# Mutating a nanobody at its interface with glutaredoxin

The target is glutaredoxin from Eubacteriaceae bacterium: MKKVTIYSADACPWCVRAKRLMDANDIKYDEIKLEFDSKEFDELVERTKMQTVPQIFFGDELIGGFPELQAIVDQGKFEEMIK

The starting nanobody, numbered sequentially like the target: DVQLVESGGGLVQAGGSLRLSCAASGFTFSDYDMYWGRQAPGKGREWVSGINRSDSETAYASSVKGRFTISRDNAKNTLYLQMNNLKPEDTALYYCVKGKRIVAGEMFLSSKGYYWGQGTQVTVSS

Predicted complex (target, then binder):
């Protein structure tokens, strides 16, 4: 079973929405909060080429942000993808 | 020209309340997610709260969650921050912040490209 990780930030409405979507679907996740302009965020951007939060991973695989998470949940594909 | 004019700051005793307002002009307010930021004496800027353009989702820094409420009135081009149970550590210059044009579902985590107003001072005495 792959771990779900969300990279997020304080004051991020879309991060709150992603976490609420996961909670409503009984999806467990680890949260890593990032600071604006941080070295940690720069390193994440280098890895993913995304300059935004949230960034959501199933194991080591980036699935994207909130729209991509919503699509996976709507399609009923979460359990298949976490295996 | 983009203008963000904050008001409502002042001196208040700990435990008190203030309501900040931000009058926005020079852009289509209802197209943008909006934020409050602050800068305490001797510290860097920090993000306090955010609200999406449709007023359907809000977020807060952990230090203010449960005490502050962000809201917006898109008909009046105005952003608000209701601050309750104020603490001395809330003392700061508070800024209204306009983000980049938004693709739905995301927030840029680079401070470049955000427009910050001039700020309104909040001072909380013990």
């Amino acid at each position: 079973m792959k771990k779900v990780t969300i990279y997020s930030a304080d004051a991020c409405p879309w991060c709150v929405r992603a976490k609420r979507l996961m909670d409503a679907n009984d999806i467990k996740y680890d949260e890593i909060k990032l600071e604006f302009d941080s070295k940690e965020f720069d390193e994440l951007v280098e890895r993913t080429k995304m300059q935004t939060v949230p960034q959501i991973f199933f194991g080591d695989e980036l699935i994207g942000g909130f729209p991509e998470l919503q699509a996976i949940v709507d399609q009923g594909k979460f359990e298949e993808m976490i295996k | 020209d983009v203008q963000l004019v904050e008001s409502g700051g002042g001196l208040v005793q700990a435990g008190g309340s203030l309501r900040l307002s931000c009058a926005a002009s020079g852009f289509t307010f209802s197209d943008y997610d909006m934020y409050w930021g602050r800068q305490a004496p001797g510290k860097g800027r920090e993000w306090v709260s955010g609200i999406n353009r449709s007023d359907s989702e809000t977020a807060y820094a952990s230090s203010v969650k449960g005490r502050f409420t962000i809201s917006r009135d898109n008909a009046k081009n105005t952003l608000y921050l209701q601050m309750n149970n104020l603490k001395p550590e809330d003392t700061a210059l508070y800024y209204c912040v306009k983000g980049k044009r938004i693709v739905a579902g995301e927030m840029f985590l680079s401070s470049k490209g955000y427009y910050w107003g001039q700020g309104t001072q909040v001072t909380v005495s013990s």

All structures and binding effects described here are predicted by computation, and none has been measured.

## The target's Trp14 and the patch around Phe36

The first candidate carries D33N in the nanobody's CDR1, where Asp33 hydrogen-bonds to target Trp14. Computed binding goes down. Asn33 makes no steady contact, and the nanobody's Asn52 also loses its packing on Trp14. A charged carboxylate is probably a better acceptor for the indole NH than a neutral amide.

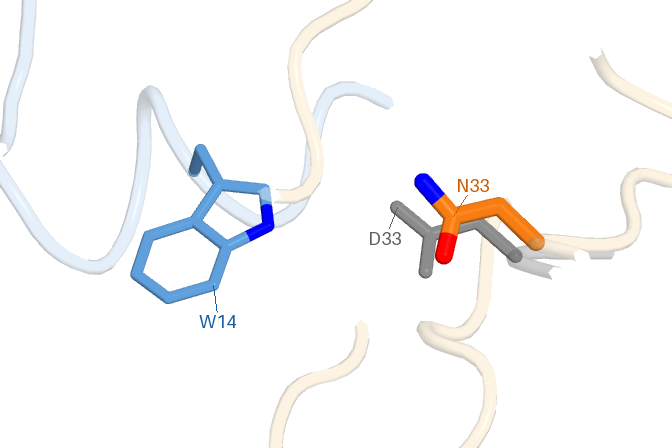
D33N beside target Trp14, with the old side chain gray, the new one orange and target residues blue. The close-ups each come from a single predicted structure, whose polar contacts are dashed; the discussion ignores those that don't recur across predictions.

Next comes A59R/L109Y. Ala59 in CDR2 rests on target Ala11, Cys12 and Pro13, while Leu109 in CDR3 lies against target Ala9, Leu34, Glu35, Phe36, Phe41 and Val53. The pair ranks far worse than the start. No reliable bound structure emerges, and either larger side chain could be causing crowding.

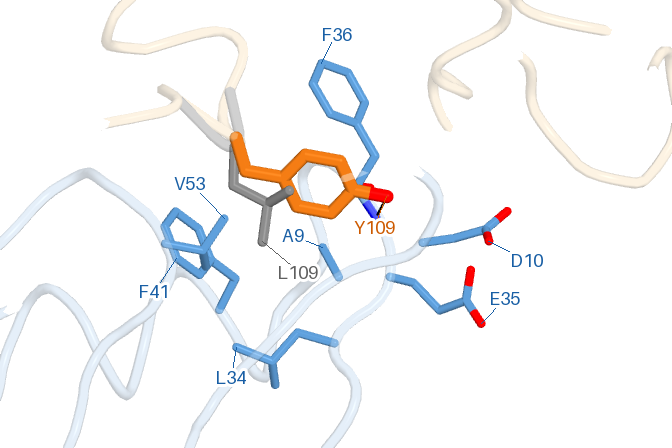
L109Y with target Ala9, Leu34, Phe36, Phe41 and Val53.

F108P replaces a CDR3 ring that lies on target Gln51 and Thr52. The ranking hardly moves, and the start remains the best design so far. Pro108 keeps only the Thr52 contact, while the nanobody's Tyr114 reaches target Phe36. An aromatic side chain seems dispensable at 108.

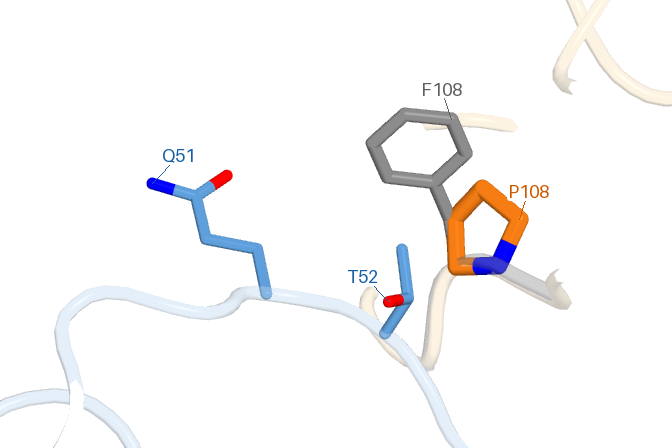
F108P near target Gln51 and Thr52.

## Around the target's Ala11 and Pro13

G50L adds a side chain in CDR2, where Gly50 only grazes target Ala11 and Pro13. Computed binding falls sharply. The complex cannot be modelled with confidence, which suggests there is no room for leucine here.

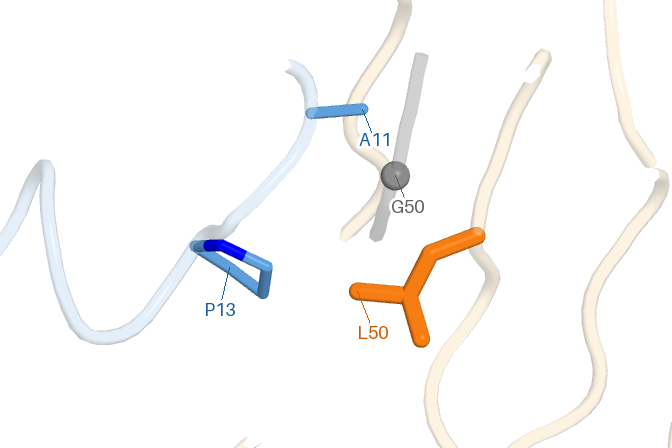
G50L next to target Ala11 and Pro13.

In Y35V/N52D, the nanobody gives up Tyr35, which brushes target Ala11 and Pro13, and Asn52, which lies against target Trp14. This candidate ranks lower. Val35 has no lasting contact, and Asp52 trades Trp14 for a salt bridge with target Arg17. The new charge pair apparently does not make up for what is lost, though either mutation could be responsible.

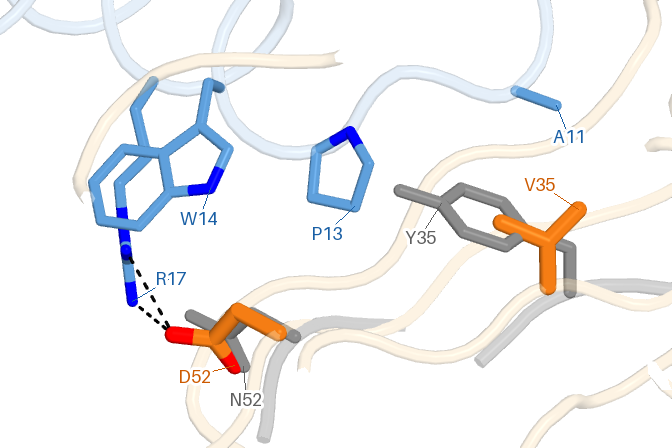
Y35V/N52D with target Ala11, Pro13, Trp14 and Arg17.

Y35R/L109Y changes the same lightly touching tyrosine, along with the leucine in the target's Phe36 patch. It is predicted to impair binding severely. Yet Arg35 hydrogen-bonds to the backbone of target Ala11, and Tyr109 keeps the leucine's packing partners while bonding to the backbone of target Leu34 and Phe36. These contacts do not explain the drop, although both candidates containing Tyr109 fare badly.

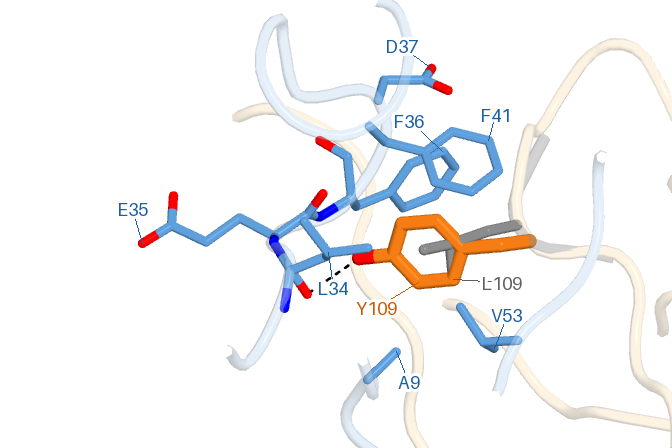
L109Y among target Ala9, Leu34, Phe36, Asp37, Phe41 and Val53.

## CDR3 near the target's Asp42 and Thr52

G99P/S110K alters two CDR3 residues: Gly99 has no steady target contact, and Ser110 skims target Phe36, Asp37 and Phe41. Computed binding goes up, making this the best design so far. Lys110 packs against Asp37 and Phe41 and forms a salt bridge with target Asp42. A positive charge plausibly suits this acidic edge, but Pro99, though still away from the target, may help by stiffening the loop.

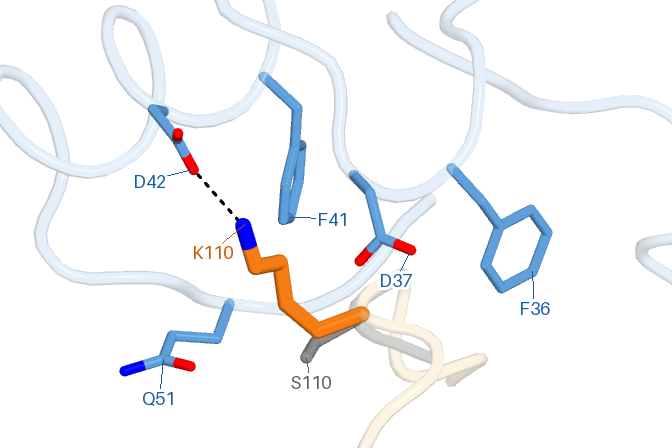
S110K with target Phe36, Asp37, Phe41 and Asp42.

On that background, A59Y/E106L replaces the alanine over target Ala11, Cys12 and Pro13, and a glutamate that packs against and hydrogen-bonds to target Thr52. The result ranks much lower. Leu106 retains only the packing, Tyr59 exchanges Cys12 for target Val16, and the nanobody's Asp33 and Asn52 both release target Trp14. The bulky tyrosine may be displacing its neighbors.

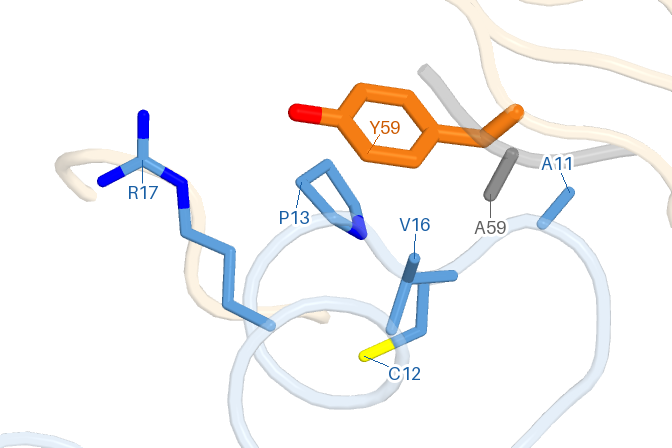
A59Y with target Ala11, Cys12, Pro13, Val16 and Arg17.

E106G removes that glutamate's side chain altogether, and with it the hydrogen bond to target Thr52. It is predicted to improve binding and is carried forward. Gly106 makes only glancing contact with target Trp14, Thr52 and Val53, so no new interaction explains the gain. Perhaps shielding the charged glutamate from water cost more than its bond returned, or glycine lets the loop relax.

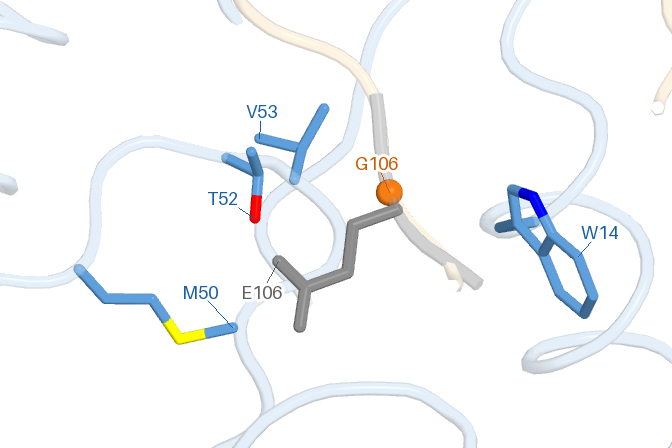
E106G near target Trp14, Met50, Thr52 and Val53.

## CDR1 and CDR2 along the target's Trp14 helix

D33N/Y35P changes the aspartate bonded to target Trp14 and the tyrosine beside target Ala11 and Pro13. It ranks worse than the best design so far. Asn33 merely brushes Trp14, and Pro35 holds no steady contact. The missing hydrogen bond could account for this, as with D33N alone, though proline may also disturb the strand.

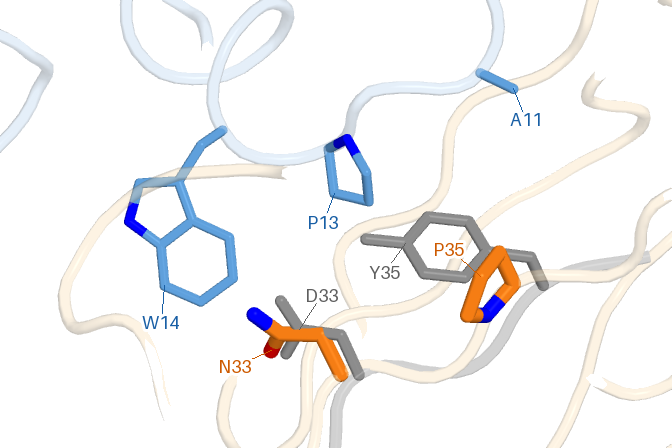
D33N/Y35P with target Ala11, Pro13 and Trp14.

The next candidate, S56G/A59M, mutates a serine that just reaches target Arg17 and the alanine over target Ala11, Cys12 and Pro13. Computed binding drops steeply. Gly56 loses touch, Met59 swaps Cys12 for target Val16, and the nanobody's Asp33 and Asn52 again leave target Trp14. Every larger residue tried at 59 accompanies a large loss, which points to limited space, although none is tested alone.

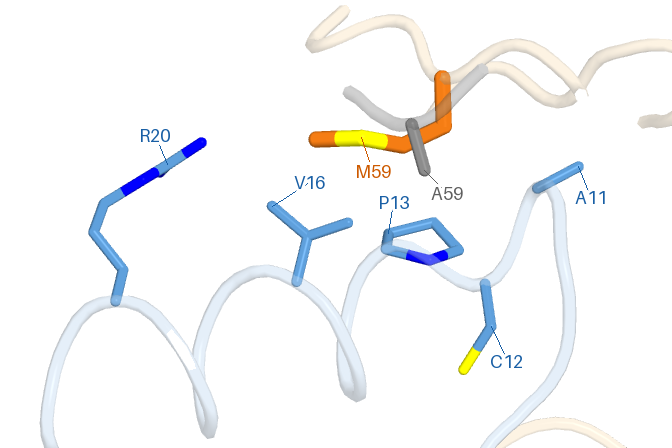
A59M with target Ala11, Cys12, Pro13, Val16 and Arg20.

G50R/G105S replaces two glycines with faint contacts, Gly50 near target Ala11 and Pro13, and Gly105 near target Trp14, Val53 and Pro54. This pair ranks far lower. Arg50 presses on Pro13 and Ser105 on Trp14 and target Pro67, while the nanobody's Asp33 and Asn52 lose Trp14. Given the G50L result, bulk at 50 is the likelier cause.

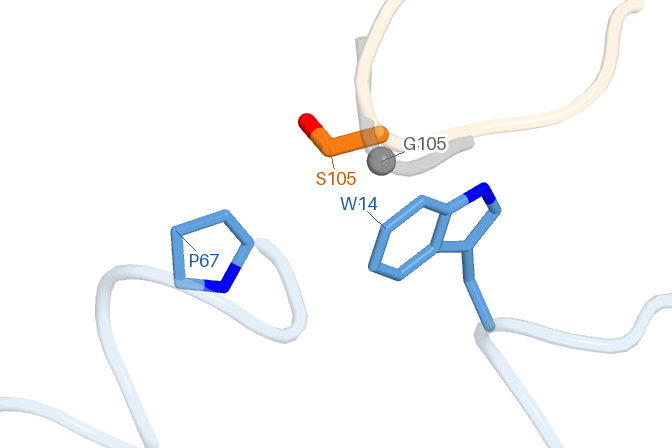
G105S beside target Trp14 and Pro67.

N52D now appears alone, replacing the asparagine that lies on target Trp14. Computed binding is essentially unchanged, and the mutation is not kept. Asp52 forms a salt bridge with target Arg17, apparently an even trade for the lost packing. This hints that Y35V caused the earlier Y35V/N52D loss, though the background has since changed.

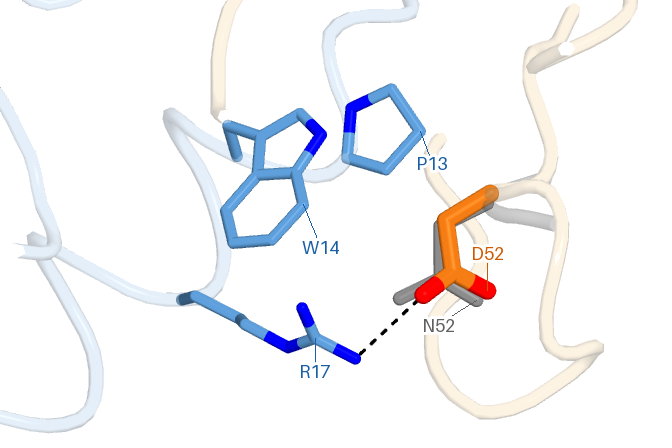
N52D with target Pro13, Trp14 and Arg17.

## Along CDR3 and opposite the target's Arg17

R101V replaces a CDR3 arginine that has no steady target contact. It ranks about level with the best design so far, which stays as it is. Val101 does not engage the target either, so this position probably matters little to the interface.

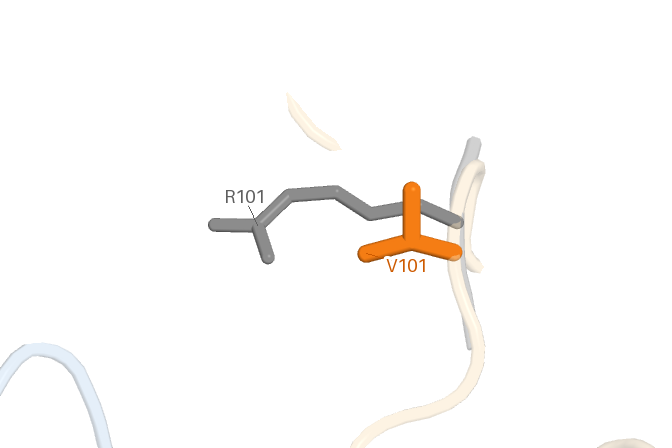
R101V, with no target residue close enough to be drawn.

With D33S/N52R, two nanobody partners of target Trp14 change together, the hydrogen-bonding aspartate and the packing asparagine. The pair is predicted to impair binding. Ser33 makes no lasting contact, and Arg52 packs against target Pro13 and Trp14 but sits close to target Arg17. The lost bond and repulsion between the arginines may both contribute.

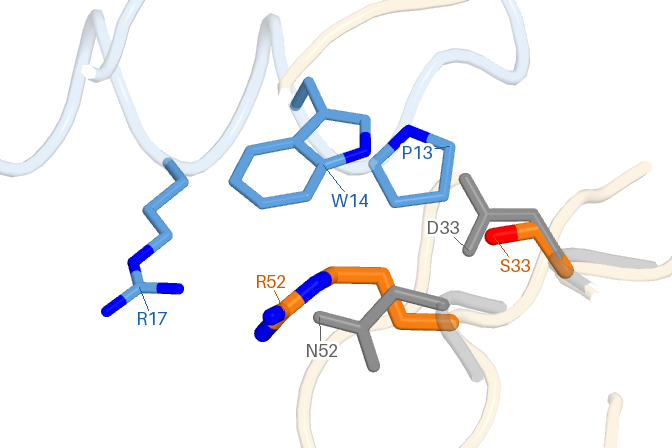
D33S/N52R with target Pro13, Trp14 and Arg17.

L109G strips away the side chain now nestled against target Ala9, Leu34, Phe41 and Val53. The ranking stays about the same, and leucine is retained. Gly109 preserves the backbone hydrogen bond to target Asp37, and the nanobody's Lys110 gains packing on that residue. The backbone may matter more here than the side chain, but the contacts do not fully explain why so much packing is expendable.

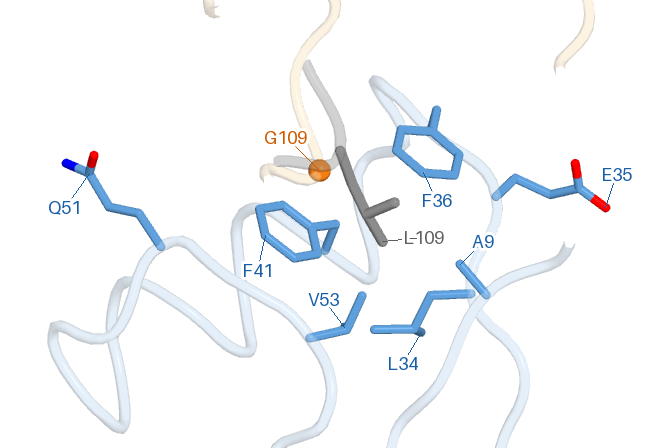
L109G with target Ala9, Leu34, Phe36, Phe41 and Val53.

E57D/G105A shortens one nanobody residue and enlarges another. Glu57 lies along target Pro13, Val16 and Arg17 and forms a salt bridge with target Arg20, while Gly105 grazes target Trp14, Val53 and Pro54. This candidate ranks higher and is kept. Asp57 still touches Pro13 but now pairs its charge with Arg17, and Ala105 packs against Trp14 and target Pro67. The shorter acid may fit better, or the methyl group may fill a small gap. Similar contacts occur in lower-ranked candidates, so neither mutation can take sole credit.

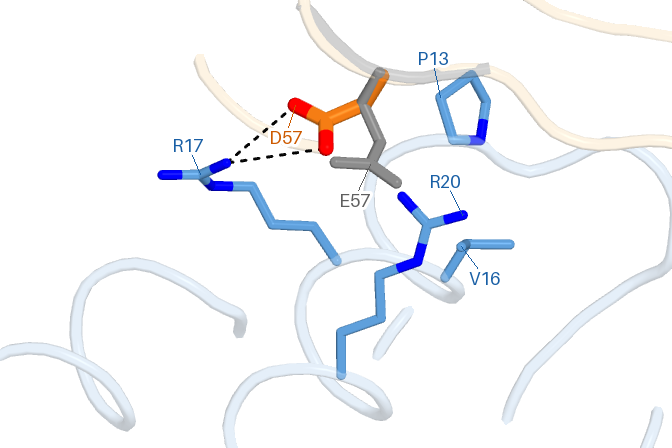
E57D with target Pro13, Val16, Arg17 and Arg20.

## What the target wants from a binder

The best design overall carries E57D/G99P/G105A/E106G/S110K and ranks far better than the start, with a confidently predicted interface: DVQLVESGGGLVQAGGSLRLSCAASGFTFSDYDMYWGRQAPGKGREWVSGINRSDSDTAYASSVKGRFTISRDNAKNTLYLQMNNLKPEDTALYYCVKPKRIVAAGMFLKSKGYYWGQGTQVTVSS

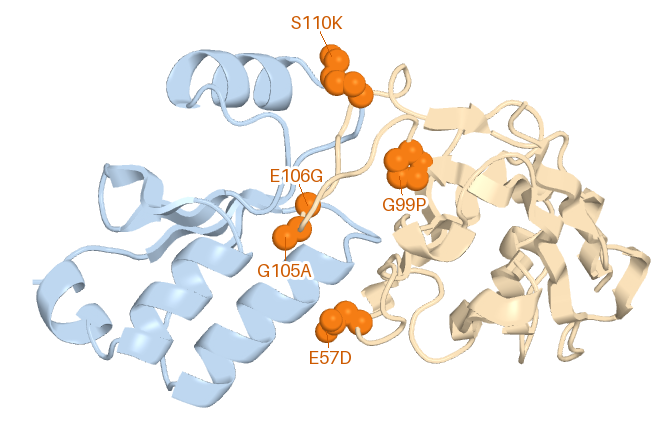
The whole final complex, with the target pale blue, the binder pale orange and side chains that differ from the start as orange spheres.

Around target Trp14, the predictions favor aspartate at nanobody position 33 to accept a hydrogen bond, asparagine or aspartate at 52, and small residues at 105 and 106. They also favor complementary charges at the edges, with Asp57 facing target Arg17 and Lys110 facing target Asp42, although each arrives with a second mutation.

In CDR3, the modelled interface rests on backbone hydrogen bonds from Met107 to target Val53 and from Leu109 and Ser111 to target Asp37. Met107 and framework Trp47 supply nonpolar packing on target Phe36. Position 108 tolerates proline, and 109 tolerates glycine.

The predictions argue against bulk at nanobody positions 50 and 59, where glycine and alanine sit close to target Pro13, and against replacing Asp33. With less certainty, since the evidence comes from paired mutations, they also disfavor replacing Tyr35, putting tyrosine at 109, or placing a positive charge beside target Arg17.